Designing a nanobody against a DUF2171 protein

An arginine on a loop, beside strands bearing leucine, isoleucine and valine, marks this site on the target, a DUF2171 domain-containing protein from Burkholderiaceae. All structures and binding effects described here are computed, and none has been tested by experiment.

Target sequence: MNCKPGDLAITTTRGRSIDVATPGILGRVVEVVRAASSHEVFVSTAGARFQFTGTSPAWVVKSRDLLPWKSGAGPNAGQVHFFHERPVQDAVLLPLGGVPVHDEQHDEVPA

Starting nanobody: EVQLVESGGGLVQAGGSLRLSCVASGITIKDHVMAWYRQPPGNERDWVATIYRRVTVYADSVKGRFTVSRDNAKNTLYLQMNSLEPEDTATYYCWDYHGAIWGQGTLVTVSS

The two are predicted to dock like this:
Amino acid sequence: MNCKPGDLAITTTRGRSIDVATPGILGRVVEVVRAASSHEVFVSTAGARFQFTGTSPAWVVKSRDLLPWKSGAGPNAGQVHFFHERPVQDAVLLPLGGVPVHDEQHDEVPA
Amino acid sequence: EVQLVESGGGLVQAGGSLRLSCVASGITIKDHVMAWYRQPPGNERDWVATIYRRVTVYADSVKGRFTVSRDNAKNTLYLQMNSLEPEDTATYYCWDYHGAIWGQGTLVTVSS
């Protein structure tokens, strides 16, 4: 497991061969909330009900922006809907931790 | 008022380099998660790179060629783009996670 609850993380495959079905889900900054439960239902901003059916370890994540999720099956198959929270595979999450939240001011950049 | 203003775009030949700047006003970006995105003509906005303090993460398509950086004293985010290819042609946007705001974009055109 790469993450824990409370982590701020970015969605990236880092060059690994991991299938990511939803266009636009990579490169997102998310907060890891809790482990995703099998068959848990999530409701989009438009009221669509998507069910998590993944078998790989996953986290419920949230973001300040809406998160896309493309259904693979059911009446919404192939549609992208937008969520405040959705499941994301642990393997796709890179925690941004290991640097204190109150970073030093000396993050200088050559002009 | 909170603004992000990108600059440094232009026309460049393949193999060339550009440095993009994103100047922030109305917020202090020191502890923010900041990112670059790009939107190729006729396509959706794609993630390019993210920076948080000293941690940087890149899309596979730009890794090794692009470098994101930040100057906290100037409240400015940079994107150094090297070895540019025609597929890098896009409008490049600066993004601030904490303010949930975008800049207006700067166009980069890479010719063969």

Residues are numbered sequentially along each chain, not by an antibody scheme. In the starting model, the binder's CDR3 loop meets that arginine, target Arg64, along with target Leu8 and Val29. CDR2 covers target Ile10, Thr12, Leu94 and Leu96 and reaches the target's C-terminal tail, while CDR1 and the framework add further contacts. Each design is compared with the parent sequence, meaning the best so far.

Design 1. Q: What do T50P, R53E and Y58S in CDR2 do together with Y97L in CDR3? A: They are expected to hurt badly. In the parent sequence, binder Thr50 rests on target Ile10, Arg53 meets target His102, and Tyr58 grazes target Thr12. Binder Tyr97 covers target Leu8, Val29 and Arg64, and its backbone hydrogen-bonds to the arginine. The variant cannot be placed reliably. Proline may distort the backbone and leucine may cover too little surface, but no single change can be blamed.

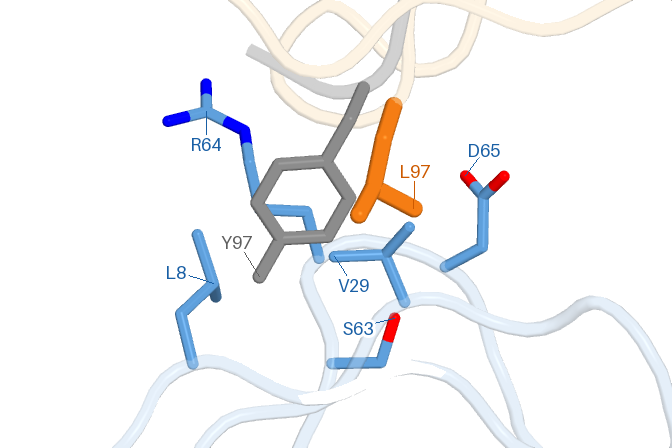
Y97L overlaid on the earlier pose near target Leu8, Val29 and Arg64, with the old side chain gray, the new one orange and target residues blue. The close-ups each come from a single predicted structure, whose polar contacts are dashed; a bond that most other predictions lack is treated as absent in the text.

Design 2. Q: How about K30T in CDR1, R54Y and V57S in CDR2, and W95N in CDR3? A: This set is also expected to hurt greatly. Binder Lys30 has no lasting contact, but Arg54 forms a salt bridge with target Asp107, Val57 sits against target Ile10, Thr12 and Leu94, and Trp95 lies on target Val29. No dependable complex emerges for the variant. Tyrosine cannot keep the salt bridge, and small polar side chains probably suit those largely nonpolar strands poorly.

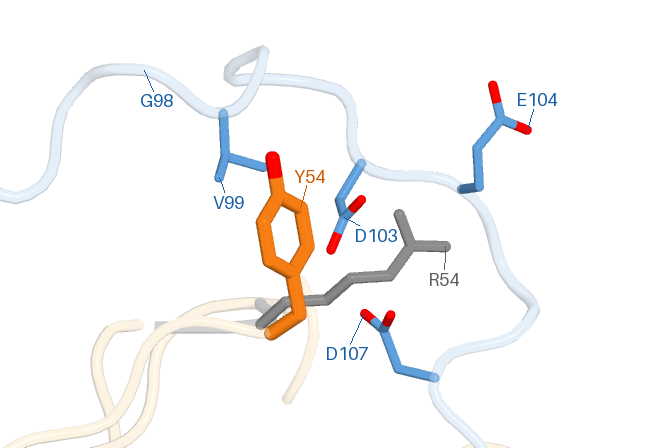
R54Y overlaid on the earlier pose, with target Asp103, Glu104 and Asp107.

Design 3. Q: What does Y97F do in CDR3? A: It is expected to hurt. Only a hydroxyl is removed from the ring covering target Leu8, Val29 and Arg64, yet the binder's placement becomes uncertain. The hydrogen bond at this position comes from the binder's backbone, so the contacts do not explain the loss.

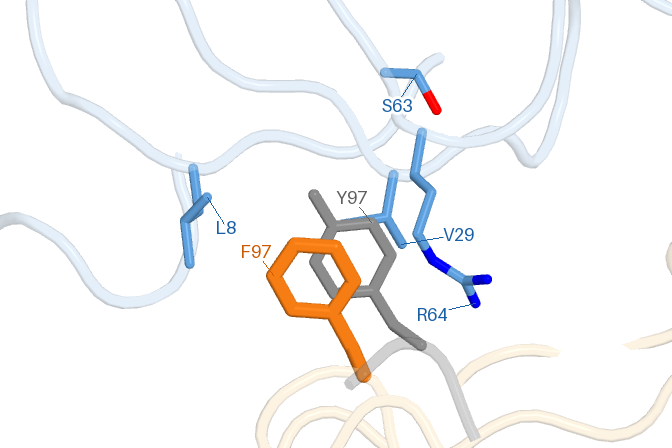
Y97F beside target Leu8, Val29, Ser63 and Arg64.

Design 4. Q: And the same change in CDR2, Y52F? A: It is expected to make little difference, so the parent sequence stays. Binder Tyr52 leans on target Leu96, and phenylalanine keeps that contact while adding target Val99. The binder also moves, and its framework Trp47 loses target Ile10. The gain and loss may cancel.

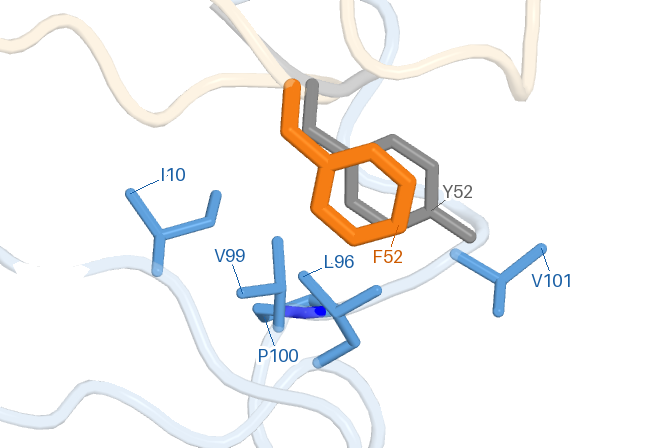
Y52F with target Ile10, Leu96 and Val99.

Design 5. Q: What follows from Y97W in CDR3? A: This change is expected to help, and it enters the parent sequence. The binder resettles, with tryptophan covering target Leu8, Val29 and Arg64 as tyrosine does and keeping the backbone hydrogen bond. Since the partners are the same, the broader ring plausibly fits better over the two nonpolar side chains and the long arginine. That would also fit the poorer result with the smaller phenylalanine.

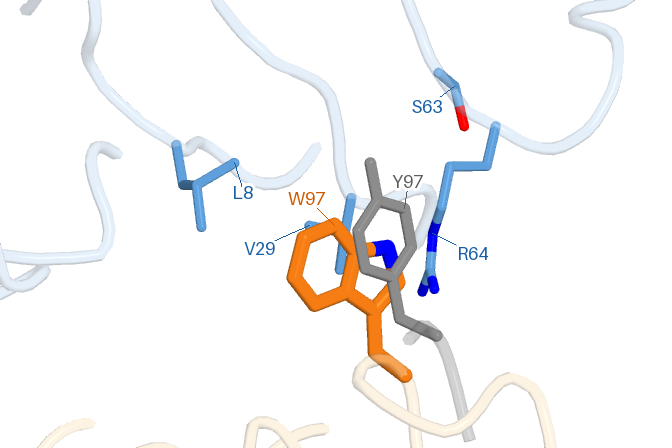
Y97W beside target Leu8, Val29, Ser63 and Arg64.

Design 6. Q: What about the next CDR3 position, with H98Y? A: It is expected to hurt severely. The backbone of binder His98 hydrogen-bonds to target Arg64 in the parent sequence, whereas the variant has no trustworthy placement. A larger ring might disturb the loop beside that arginine, though a backbone contact alone does not explain a side-chain preference.

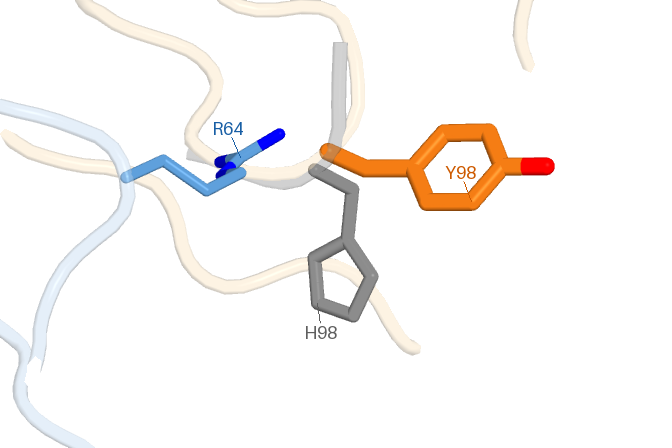
H98Y overlaid on the earlier pose near target Arg64.

Design 7. Q: How do T50M, Y52M and V57S in CDR2 fare with W97V in CDR3? A: Together they are expected to hurt a great deal. Beforehand, binder Thr50 meets target Ile10, Tyr52 meets target Leu96 and Val99, Val57 meets target Ile10 and Leu94, and Trp97 covers the patch by target Arg64. The new contacts are too uncertain to read. Shrinking positions 57 and 97 probably strips nonpolar surface from both loops, but the changes cannot be judged separately.

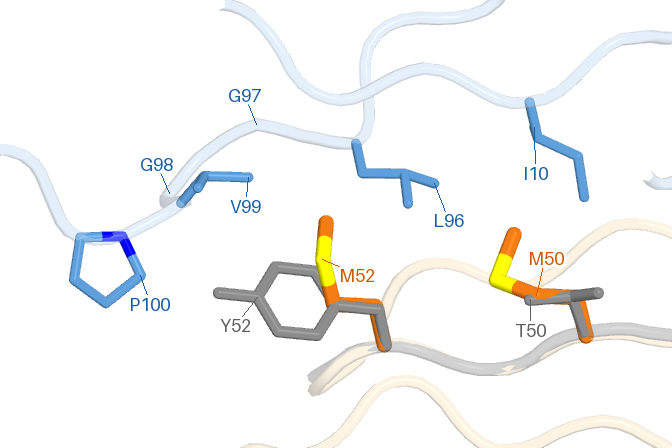
Y52M and T50M overlaid on the earlier pose, with target Ile10, Leu96 and Val99.

Design 8. Q: What does A100N do in CDR3? A: It is expected to leave binding about the same and is not kept. Binder Ala100 only brushes target Arg64. With the binder somewhat repositioned, asparagine brushes both target Arg64 and Asp65. An amide is a reasonable neighbor for charged residues, but these contacts seem too light to matter.

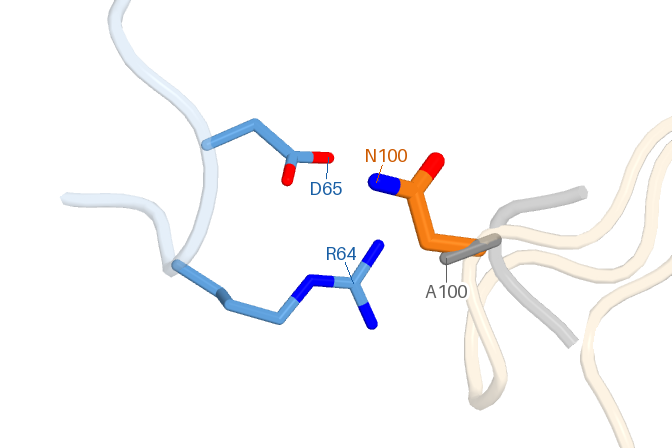
A100N near target Arg64 and Asp65.

Design 9. Q: What is the effect of R53Y in CDR2? A: It is expected to help, and the parent sequence now carries it alongside Y97W. Binder Arg53 only skims target Pro100 at this stage, while tyrosine lies against target Val99 and Val101. As the binder adjusts, its Val57 gains target Thr12 and its Lys63 hydrogen-bonds to the backbone of target Arg14. An uncharged side chain may suit this nonpolar stretch better, or the benefit may come from the overall adjustment.

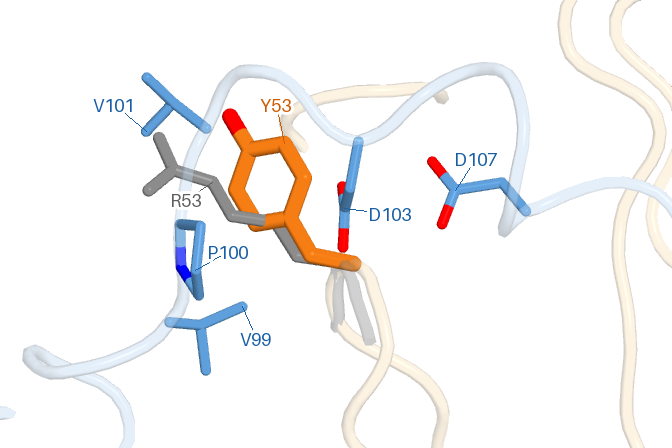
R53Y with the old binder overlaid on the new pose, near target Val99, Pro100 and Val101.

Design 10. Q: How does V57Y in CDR2 turn out? A: Tyrosine here is expected to hurt sharply. Binder Val57 nestles against target Ile10 and Thr12, and after the change no reliable arrangement is found. A compact branched side chain probably fits a space against this strand that a long aromatic one overfills.

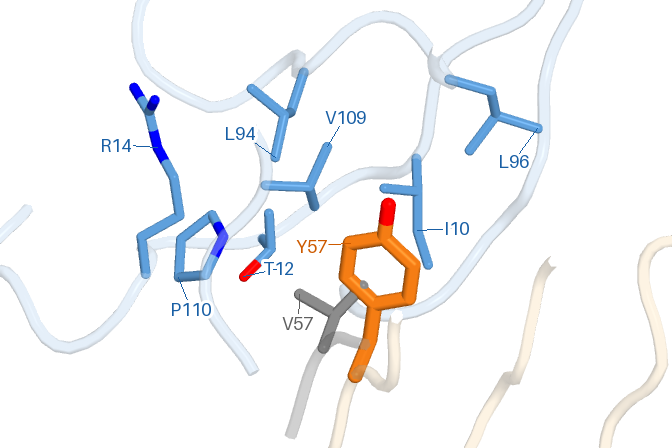
V57Y with target Ile10, Thr12, Leu94 and Leu96.

Design 11. Q: What comes of K30R in CDR1 with Y52V, Y53I and R54S in CDR2? A: The combination is expected to hurt heavily. Binder position 30 has no lasting contact either way, and Val52 still reaches target Leu96. Binder Ile53 keeps target Val99 but loses Val101, and Ser54 gives up a faint contact with target His106. The binder moves, breaking the hydrogen bond from its Lys63 to target Arg14. Trimming several neighboring side chains may leave CDR2 poorly supported.

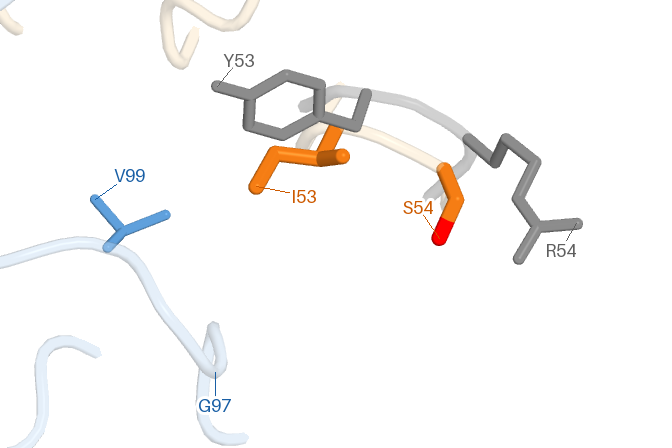
Y53I and R54S with the old binder overlaid on the new pose, near target Gly97 and Val99.

Design 12. Q: What does A100N do now that the parent sequence includes R53Y? A: This time it is expected to hurt. Asparagine presses against target Arg64, which alanine only grazes, so the contacts offer no clear reason. Closer contact need not be favorable, and the same change can act differently in another background.

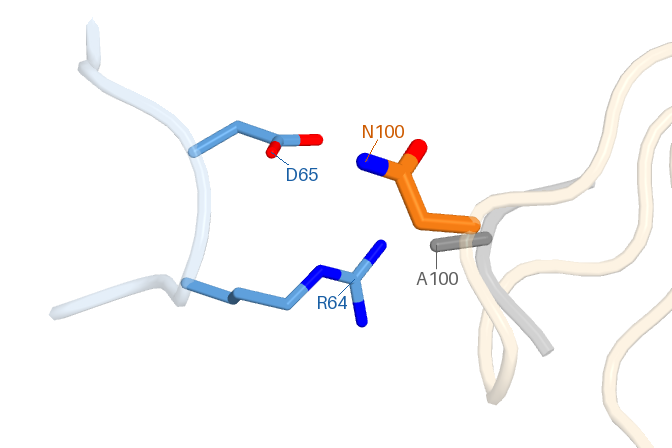
A100N beside target Arg64 and Asp65.

Design 13. Q: What happens with W97D in CDR3? A: It is expected to hurt badly. Binder Trp97 spans target Leu8, Val29 and Arg64, and the aspartate variant cannot be positioned with confidence. Aspartate could in principle pair with arginine, but it probably leaves the leucine and valine uncovered and puts a charge beside them.

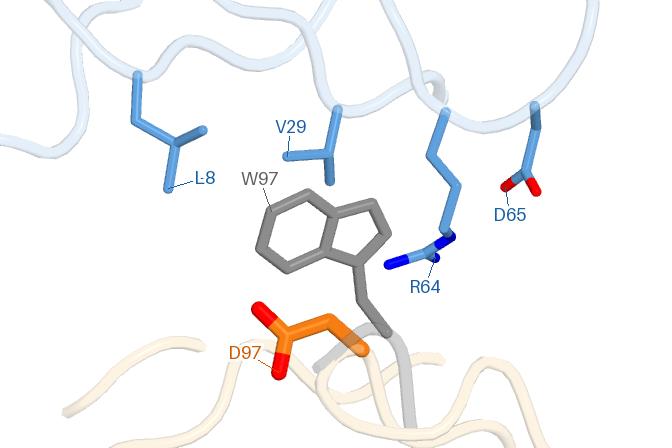
W97D overlaid on the earlier pose, with target Leu8, Val29, Arg64 and Asp65.

Design 14. Q: What does Y53I in CDR2 do alone? A: Little change in binding is expected, and tyrosine stays. The binder shifts, and isoleucine holds neither of the ring's contacts with target Val99 and Val101. Those contacts therefore look dispensable, and the benefit of R53Y may owe more to removing arginine. Y53I by itself also fails to account for the large loss in design 11.

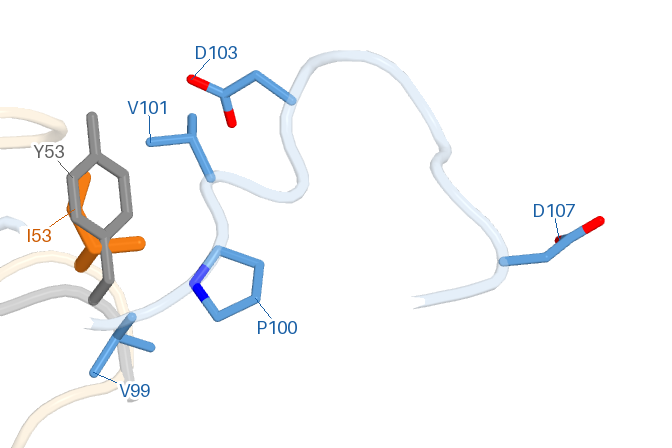
Y53I near target Val99, Pro100 and Val101.

Design 15. Q: How about K30M in CDR1? A: It is expected neither to help nor to hurt, and is not carried forward. Neither lysine nor methionine stays in touch with the target, which probably explains why removing the charge matters so little.

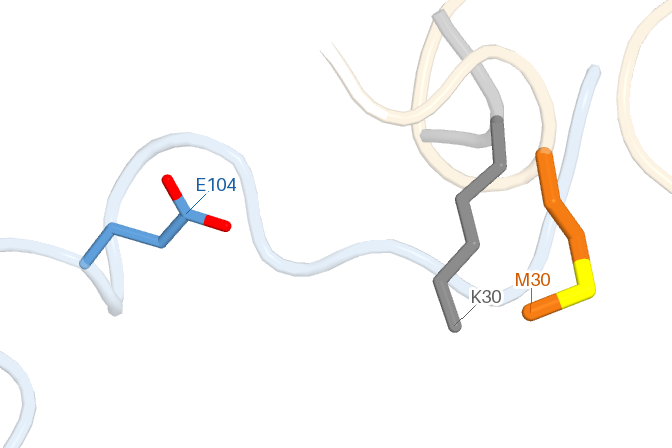
K30M with target Glu104.

Design 16. Q: What do Y52H and V55T in CDR2 do with H98N and A100N in CDR3? A: They are expected to help, and all four join the parent sequence. Binder Tyr52 and Val55 both rest on target Leu96 beforehand. Afterward the binder sits differently, with His52 lightly touching target Leu96, Gly97 and Gly98, and Thr55 skimming target Leu94, Leu96 and Gly97. Binder position 98 stays in faint contact with target Arg64, while Asn100 settles against it. Smaller or more polar side chains may suit the exposed backbone of the target's glycines, but the contacts do not clearly explain the gain. No change earns individual credit, and A100N alone is neutral or harmful in the earlier predictions.

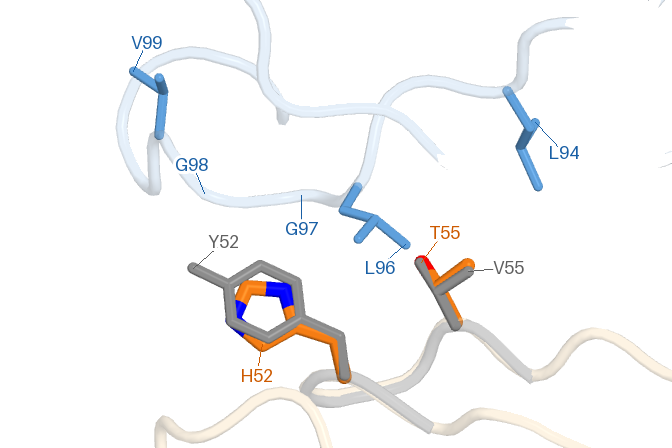
Y52H and V55T with target Leu94, Leu96, Gly97 and Gly98.

Design 17. Q: What is the effect of Y58F in CDR2? A: It is expected to hurt, so tyrosine is retained. Both rings make only glancing contact with target Thr12, which leaves the result unexplained. The hydroxyl may matter within the nanobody or in its contact with water.

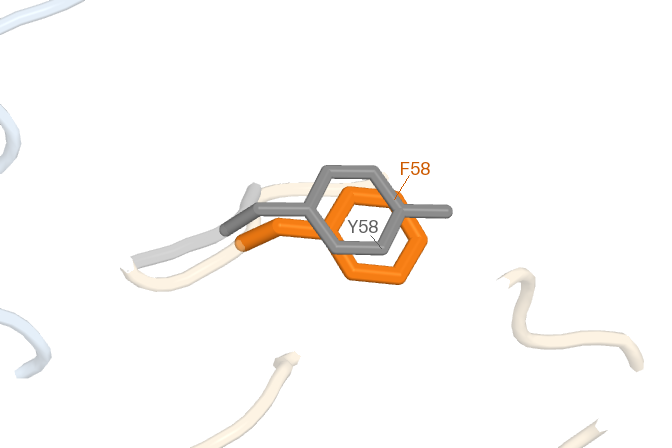
Y58F, with no target residue close enough to be drawn.

The best overall is design 16, which carries Y52H, R53Y, V55T, Y97W, H98N and A100N. It is predicted to bind far better than the starting nanobody, with moderate confidence in its modeled interface.

Final sequence: EVQLVESGGGLVQAGGSLRLSCVASGITIKDHVMAWYRQPPGNERDWVATIHYRTTVYADSVKGRFTVSRDNAKNTLYLQMNSLEPEDTATYYCWDWNGNIWGQGTLVTVSS

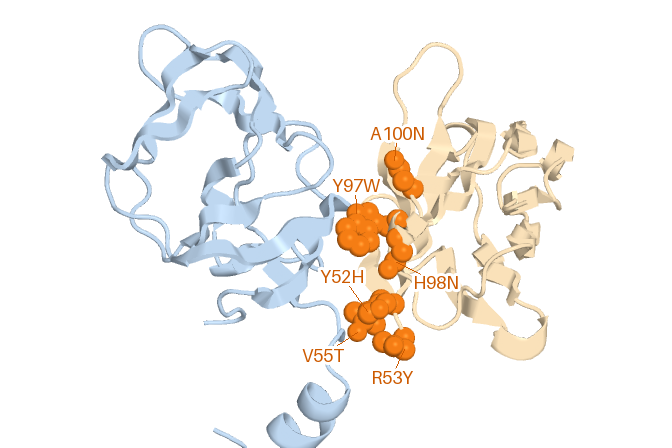
The whole final complex, with the target pale blue, the binder pale orange and side chains that differ from the start as orange spheres.

What does this target want from a binder? The predictions favor a broad aromatic side chain at binder position 97, with tryptophan the best of those tried, covering target Leu8, Val29 and Arg64 while its backbone hydrogen-bonds to the arginine. They also favor compact, nonpolar Val57 against target Ile10, Thr12 and Leu94. In the final model, binder Thr50 and Trp47 share target Ile10, and Trp47 also meets target Leu26 and Gly27. Binder Val33 rests on target Leu96, Asp60 hydrogen-bonds to target Thr13, and Asn100 lies against target Arg64.

Around this core, the predictions favor uncharged tyrosine or isoleucine over arginine at binder position 53, and tyrosine over phenylalanine at 58. Binder His52, Thr55, Asn98 and Asn100 are supported only as a set, while position 30 tolerates methionine. The predictions argue against phenylalanine or aspartate at 97, tyrosine at 57 or 98, and combinations that shrink the side chains covering the target's nonpolar strands at 57, 95 or 97.